Q: How can a binder cover exposed hydrophobic side chains while also satisfying the acids and histidines beside them? That is the problem posed by this site on a putative pterin-4-alpha-carbinolamine dehydratase from the Parcubacteria group.

The target is: MNKPKILTKEEIESGLKNLPGWAYVEDPSTSLGTGKISKEYKFKDFLNAFNFISTLVSYFEEMDHHPDMHIYYNRVVFELQRFDIGGKVTDRDLTVAEEIEKHYSSL

The starting design, a 77-residue helical minibinder, is: MSLAERSRILFNEVANGVAFFERTGKIEEKSEKAARDMKKLLEEMERMNLSEDELIMYKAGKIYYKKFMRNVEEYYS

Backbone model:
Amino acid sequence: MNKPKILTKEEIESGLKNLPGWAYVEDPSTSLGTGKISKEYKFKDFLNAFNFISTLVSYFEEMDHHPDMHIYYNRVVFELQRFDIGGKVTDRDLTVAEEIEKHYSSL
Amino acid sequence: MSLAERSRILFNEVANGVAFFERTGKIEEKSEKAARDMKKLLEEMERMNLSEDELIMYKAGKIYYKKFMRNVEEYYS
């Protein structure tokens, strides 16, 4: 089992250059570089939003990495971090964000 | 409350519980309640002629329900 690599802010921002709309959201309550990456995806209606989520659930299960999802009818916000290492963003979080973006692009 | 709205609410709560366990190793009571309600919803849906959209909701909910219950088993083991 590979350990995820904790990324620096510079590494996170570099990885996000290829992920339009994904942003690094730092936790202002600490000075220790904790945070998450996040993107909101918008759809025509709830069913289109849920259908998109349904294309991803098997991937999240296969990877055993389940993002926070916040479902607001026609909008879905994904948030990714590894809490078991202090709320840091890792290379695996970027990989999952890439797959979410890939699924969205194929709609 | 419609089937779609029940599905949305319960899926959101159970999915948040799965993510919370990944982050913290903990299970919250509100998530366990949502999982119990989701089990009932899934059982009701199994007795219905589901539309295509409802089948999508059922399949996604079942995947997350099973993951949540595996997490519960791990937590209390």

A: The structures and outcomes here are all computational predictions, not experimental measurements. Binder helices 1 and 3 lie across the target's hydrophobic F46, L47, F50, V57 and M69 and reach its polar E61, D64, H66 and D68. Each trial is compared with the current lead, the best design so far.

Q: The first trial is E22Q/M57E. E22 in helix 1 hydrogen-bonds to target H66, and M57 in helix 3 rests against target F46 and F50. What happens?

A: The pair is disfavored by the calculation, and no reliable bound arrangement emerges. Burying a carboxylate against two aromatic rings is a plausible cost, though the edits are not separated.

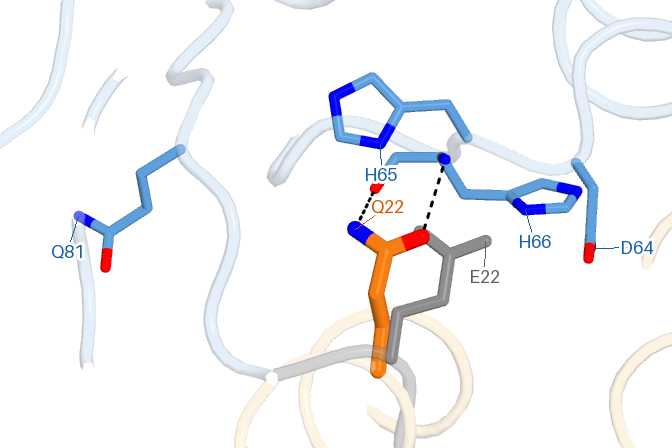
E22Q is shown with the old side chain gray, the new one orange, and target D64, H65, H66 and Q81 blue. The close-ups each come from a single predicted structure, whose polar contacts are dashed; the text counts only contacts that most of the models share.

Q: What about A4E/K67R? A4 in helix 1 touches target F46, while K67 in helix 3 meets target H66 and forms a salt bridge with D64.

A: The predicted effect is strongly positive, and this becomes the current lead. E4 reaches target L47 as well as F46. R67 keeps the lysine's partners and adds a salt bridge to target E61, probably because its broad guanidinium can span both acids. Either edit could supply the gain.

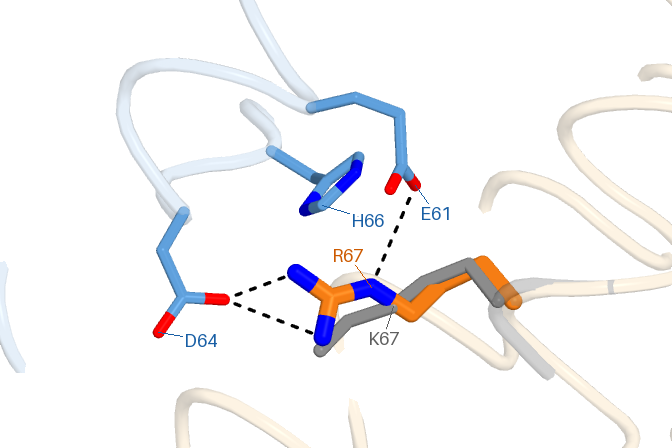
K67R is shown with target E61, D64 and H66.

Q: I56 in helix 3 lies against target N51. How does I56R fare?

A: It is expected to enhance affinity and is carried forward. Arginine keeps the contact and adds a hydrogen bond to N51, so a polar partner seems to suit this amide better than hydrocarbon alone.

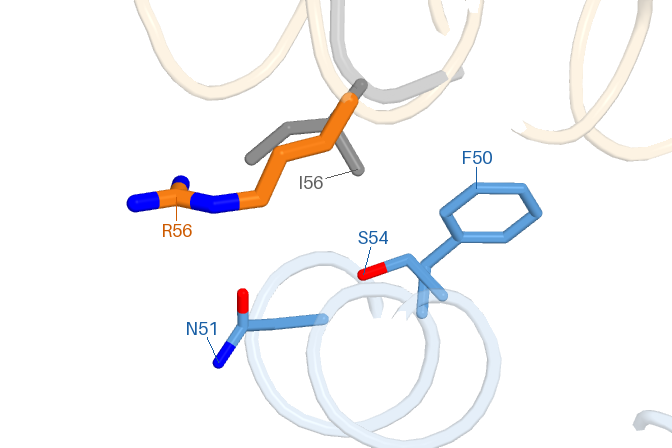
I56R appears beside target F50, N51 and S54.

Q: Y64 in helix 3 contacts target V57, H66 and M69. What if Y64F removes its hydroxyl?

A: The design is much less likely to bind, by the model. F64 touches target I53 and V57 but leaves H66 and M69, and binder F11 loses target I53 and M69. The hydroxyl may help position the ring and the packing around it.

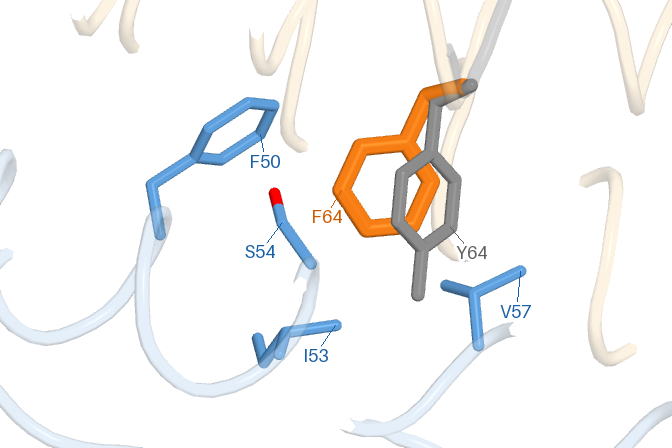
Y64F is shown near target F50, I53, S54 and V57, with the old binder laid onto the new pose.

Q: And E22Q/R67S? E22 hydrogen-bonds to target H66 but sits near the like-charged D64, while R67 pairs with target E61 and D64.

A: The predicted effect is negative. Q22 retains a hydrogen bond to the target's H66 backbone, and S67 makes one to E61, but both salt bridges vanish. That loss may outweigh any relief from repulsion.

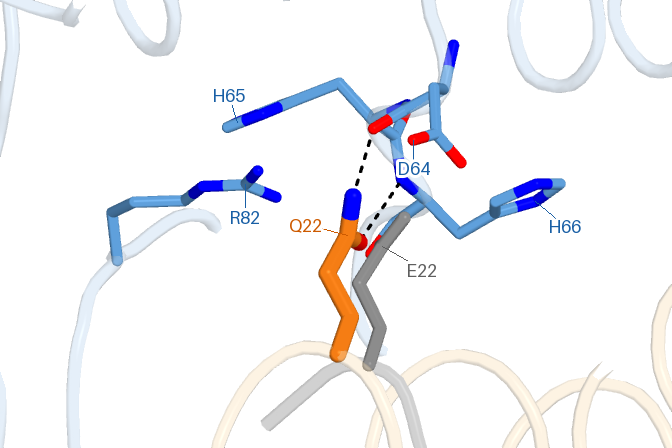
E22Q is drawn with target D64, H65, H66 and R82.

Q: D53I/A60R changes helix 3, where D53 touches target L47 and A60 nestles against target F50, S54 and V57. What follows?

A: The calculation strongly disfavors it and cannot place the binder with confidence. Arginine probably overfills the space alanine occupies, although D53I may contribute.

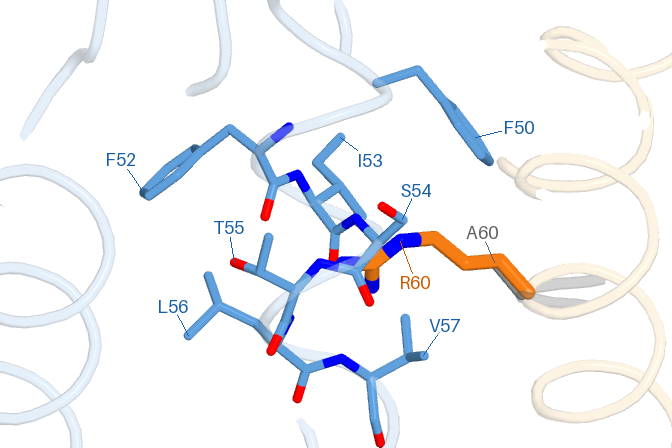
A60R is laid onto the earlier design's pose, near target F50, I53, S54 and V57.

Q: What does R8K/R67H do? R8 in helix 1 lies along target F46 and Y73, and R67 bridges the target's two acids.

A: It is expected to reduce affinity sharply. K8 keeps both aromatic contacts and adds target I71, whereas H67 hydrogen-bonds to target E61 without either salt bridge. The shorter, mostly neutral histidine is the likelier cause.

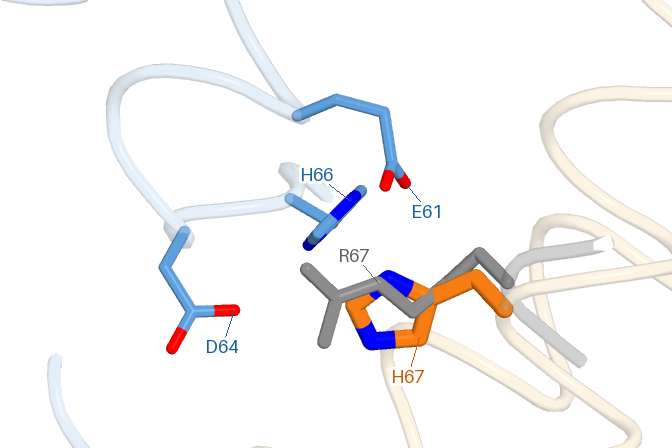
R67H appears with target E61, D64 and H66.

Q: E4 rests on target F46 and L47. Does removing its charge with E4Q matter?

A: The predicted effect is about neutral, so E4 stays. Glutamine touches the same residues, suggesting that this contact depends on shape more than charge.

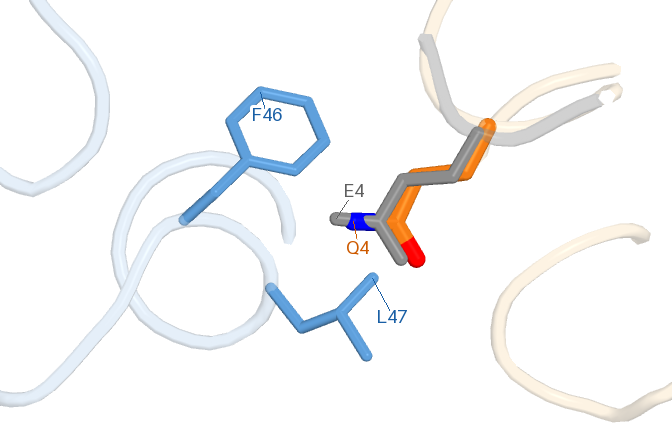
E4Q is shown beside target F46 and L47.

Q: In E22S/D53Y, the old glutamate contacts target H65 and H66, and the aspartate contacts target L47. What is the result?

A: Binding is far less likely, by the model. Y53 adds contact with target F50, but S22 only grazes H66. Serine seems too short to keep the hydrogen bonds, though the bulky tyrosine may also cost something.

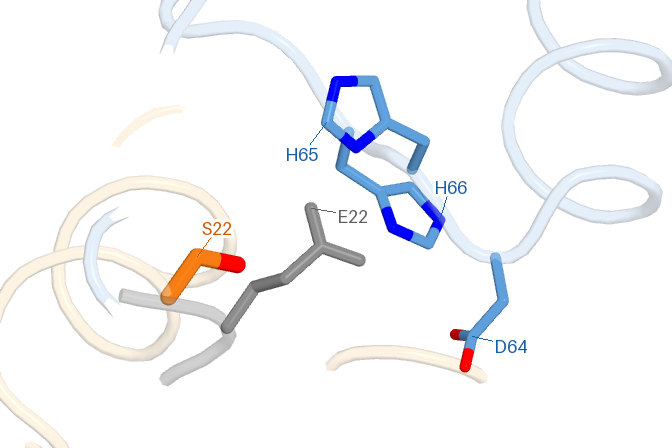
E22S is drawn with target D64, H65 and H66.

Q: How about Y64R, replacing the ring that meets target V57, H66 and M69?

A: The predicted effect is strongly negative, with no dependable model of the complex. A charge probably suits this largely hydrophobic spot poorly. Taken with Y64F, this suggests that both ring and hydroxyl matter.

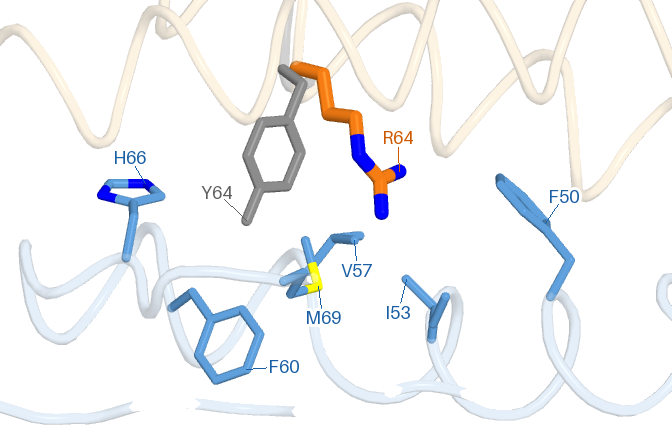
Y64R is laid onto the earlier design's pose, near target F50, V57, H66 and M69.

Q: K26, in a binder loop, has no lasting target contact, while A60 faces target F50, S54 and V57. What comes of K26R/A60S?

A: The calculation favors it, and both edits join the current lead. R26 still has no regular partner, and S60 touches only target F50. Serine apparently fits, but these contacts do not explain the gain.

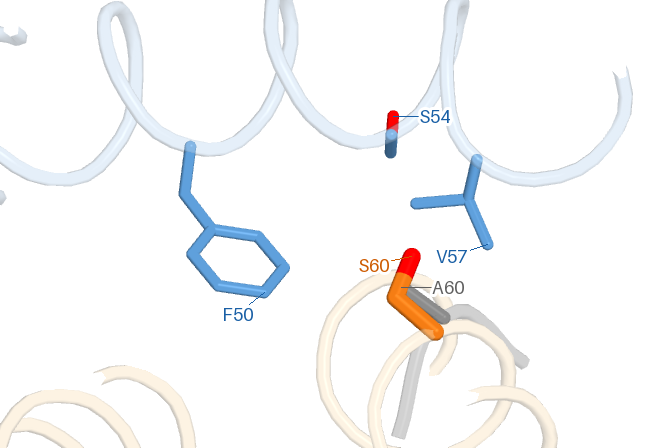
A60S appears with target F50, S54 and V57.

Q: And A19G/I63L? A19 in helix 1 touches target D68, and I63 in helix 3 touches target V57 and E61.

A: This is expected to reduce affinity. L63 keeps the same partners, while G19 hardly reaches D68. Losing the methyl group may cost both packing and helix stability, but neither edit is isolated.

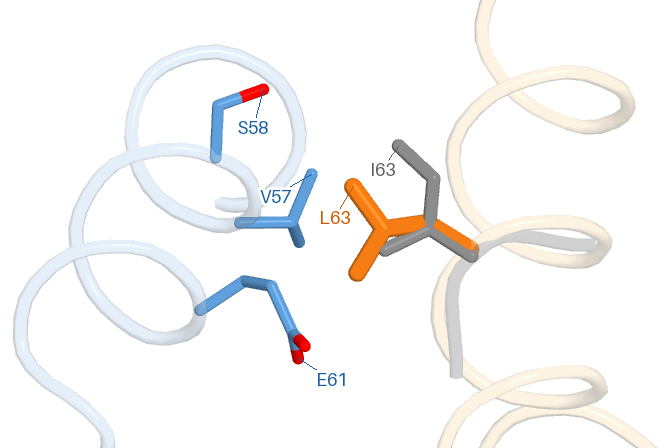
I63L is shown with target V57, S58 and E61.

Q: What does R67S do alone, given the arginine's contacts with target E61, D64 and H66?

A: It is disfavored by the calculation. Serine offers just a hydrogen bond to target E61, and a salt bridge gained between binder R70 and that acid apparently cannot compensate. This supports a role for arginine's reach and charge at binder position 67.

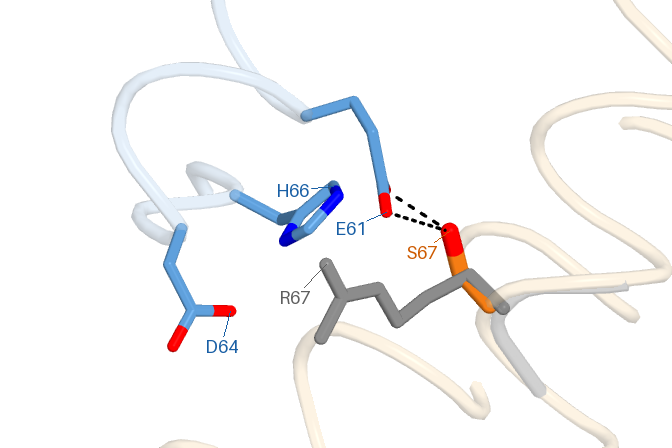
R67S is drawn beside target E61, D64 and H66.

Q: N16Q/G17A alters helix 1. N16 hydrogen-bonds to the backbone of target M69, and G17 has no consistent target partner. How does it compare?

A: The predicted effect is positive, and both edits are kept. Q16 only brushes target D68, M69 and H70, but binder N12 gains a hydrogen bond to the target's I71 backbone, and binder R56 reaches target S54. Alanine may also steady the helix, though the credit cannot be divided.

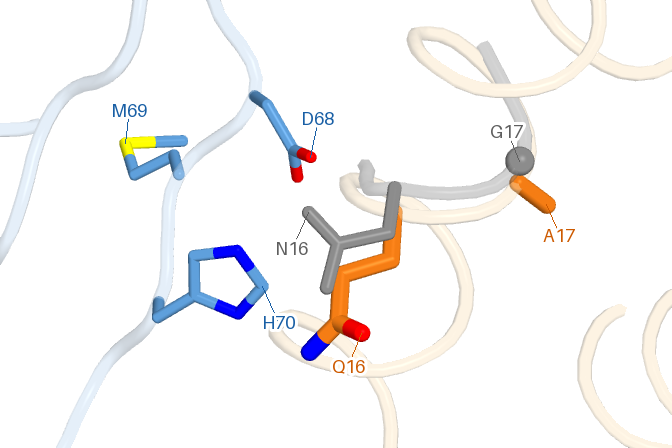
N16Q/G17A is shown with target D68, M69 and H70.

Q: E4 contacts target F46 and L47, and A19 contacts target D68. What if E4Y/A19H puts rings at both positions?

A: The model makes binding much less likely and gives no trustworthy placement. Either larger side chain could crowd the interface, but there are no reliable contacts to tell which.

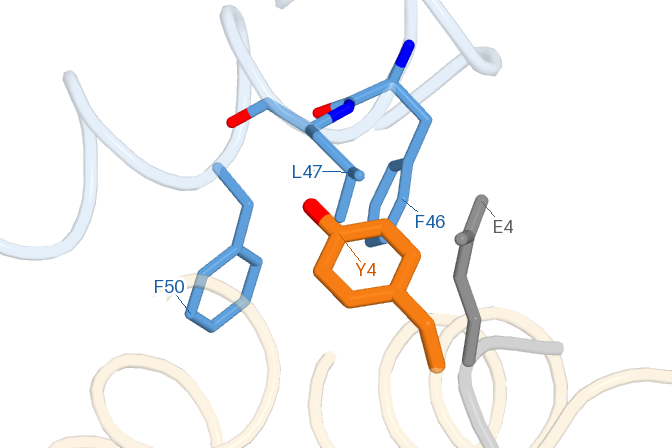
E4Y is laid onto the earlier design's pose, beside target F46, L47 and F50.

Q: What about R8V/N12W in helix 1? R8 meets target F46 and Y73, and N12 hydrogen-bonds to the target's I71 backbone.

A: A large reduction in affinity is expected. V8 trades target Y73 for F50, and W12 touches I71 without the hydrogen bond. Binder E4 and M57 also lose target F46, so the added hydrophobic groups seem to disturb the existing fit.

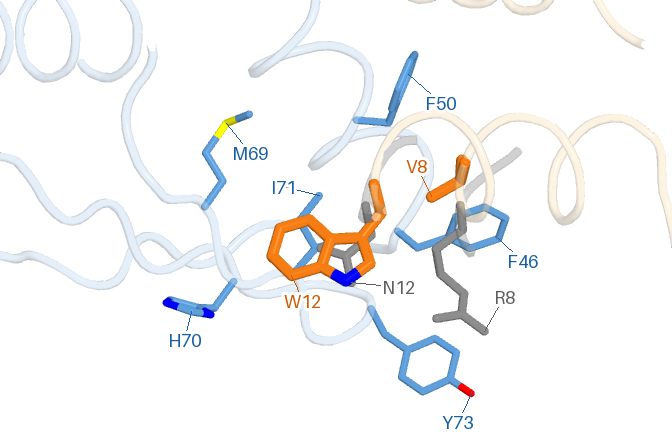
R8V/N12W appears with target F46, F50, I71 and Y73.

Q: R56 hydrogen-bonds to target N51 and lies against S54. What is predicted for R56F?

A: A strongly negative effect, with the binder's position left uncertain. A rigid phenyl ring cannot replace that hydrogen bond and may fit poorly against these polar residues.

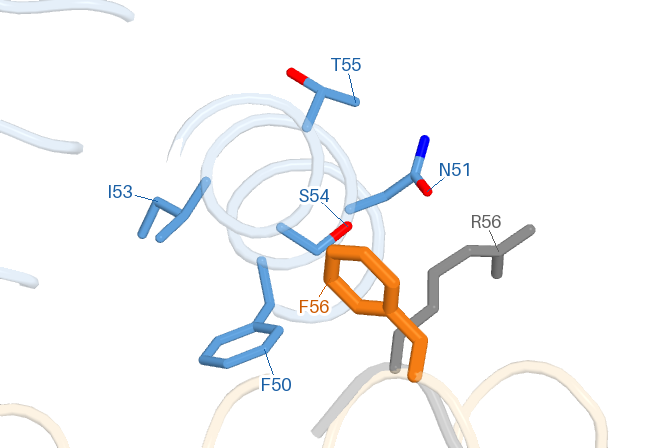
R56F is laid onto the earlier design's pose, near target F50, N51 and S54.

Q: D53N/R67Q turns two charges into amides. D53 touches target L47, and R67 pairs with target E61 and D64. What happens?

A: The calculation strongly disfavors it and finds no convincing complex. Losing the arginine's salt bridges would fit the other trials at that position, while the share due to D53N is unknown.

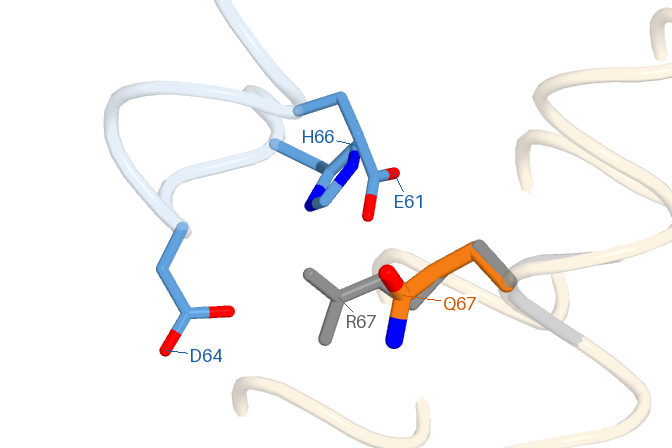
R67Q is laid onto the earlier design's pose, with target E61, D64 and H66.

Q: Which design comes out best overall?

A: The one carrying A4E/N16Q/G17A/K26R/I56R/A60S/K67R. It is strongly favored over the start by the calculation, and its interface is predicted with confidence.

Its sequence is: MSLEERSRILFNEVAQAVAFFERTGRIEEKSEKAARDMKKLLEEMERMNLSEDELRMYKSGKIYYKRFMRNVEEYYS

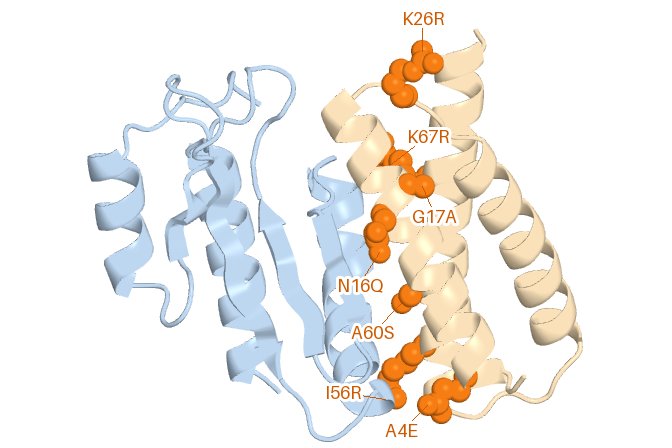
The final complex is shown with the target pale blue, the binder pale orange, and side chains that differ from the start as orange spheres.

Q: So what does this target want from a binder?

A: The predictions favor a hydrophobic center bordered by long polar side chains. Binder F11 and M57 cover the patch around target F50, while E4 and R8 flank target F46, with glutamine serving about equally at binder position 4. Single edits give the clearest preferences in the binder: tyrosine at 64 against target V57 and H66, arginine at 56 for target N51, and arginine at 67 to span target E61 and D64.

Paired edits suggest, less firmly, keeping binder position 60 small, along with alanine at 19, aspartate at 53, and side chains at 12 and 22 that can hydrogen-bond to the target's backbone. The predictions discourage putting charge into the hydrophobic center, shortening binder R67, and replacing hydrogen-bonding side chains with bulky aromatic ones.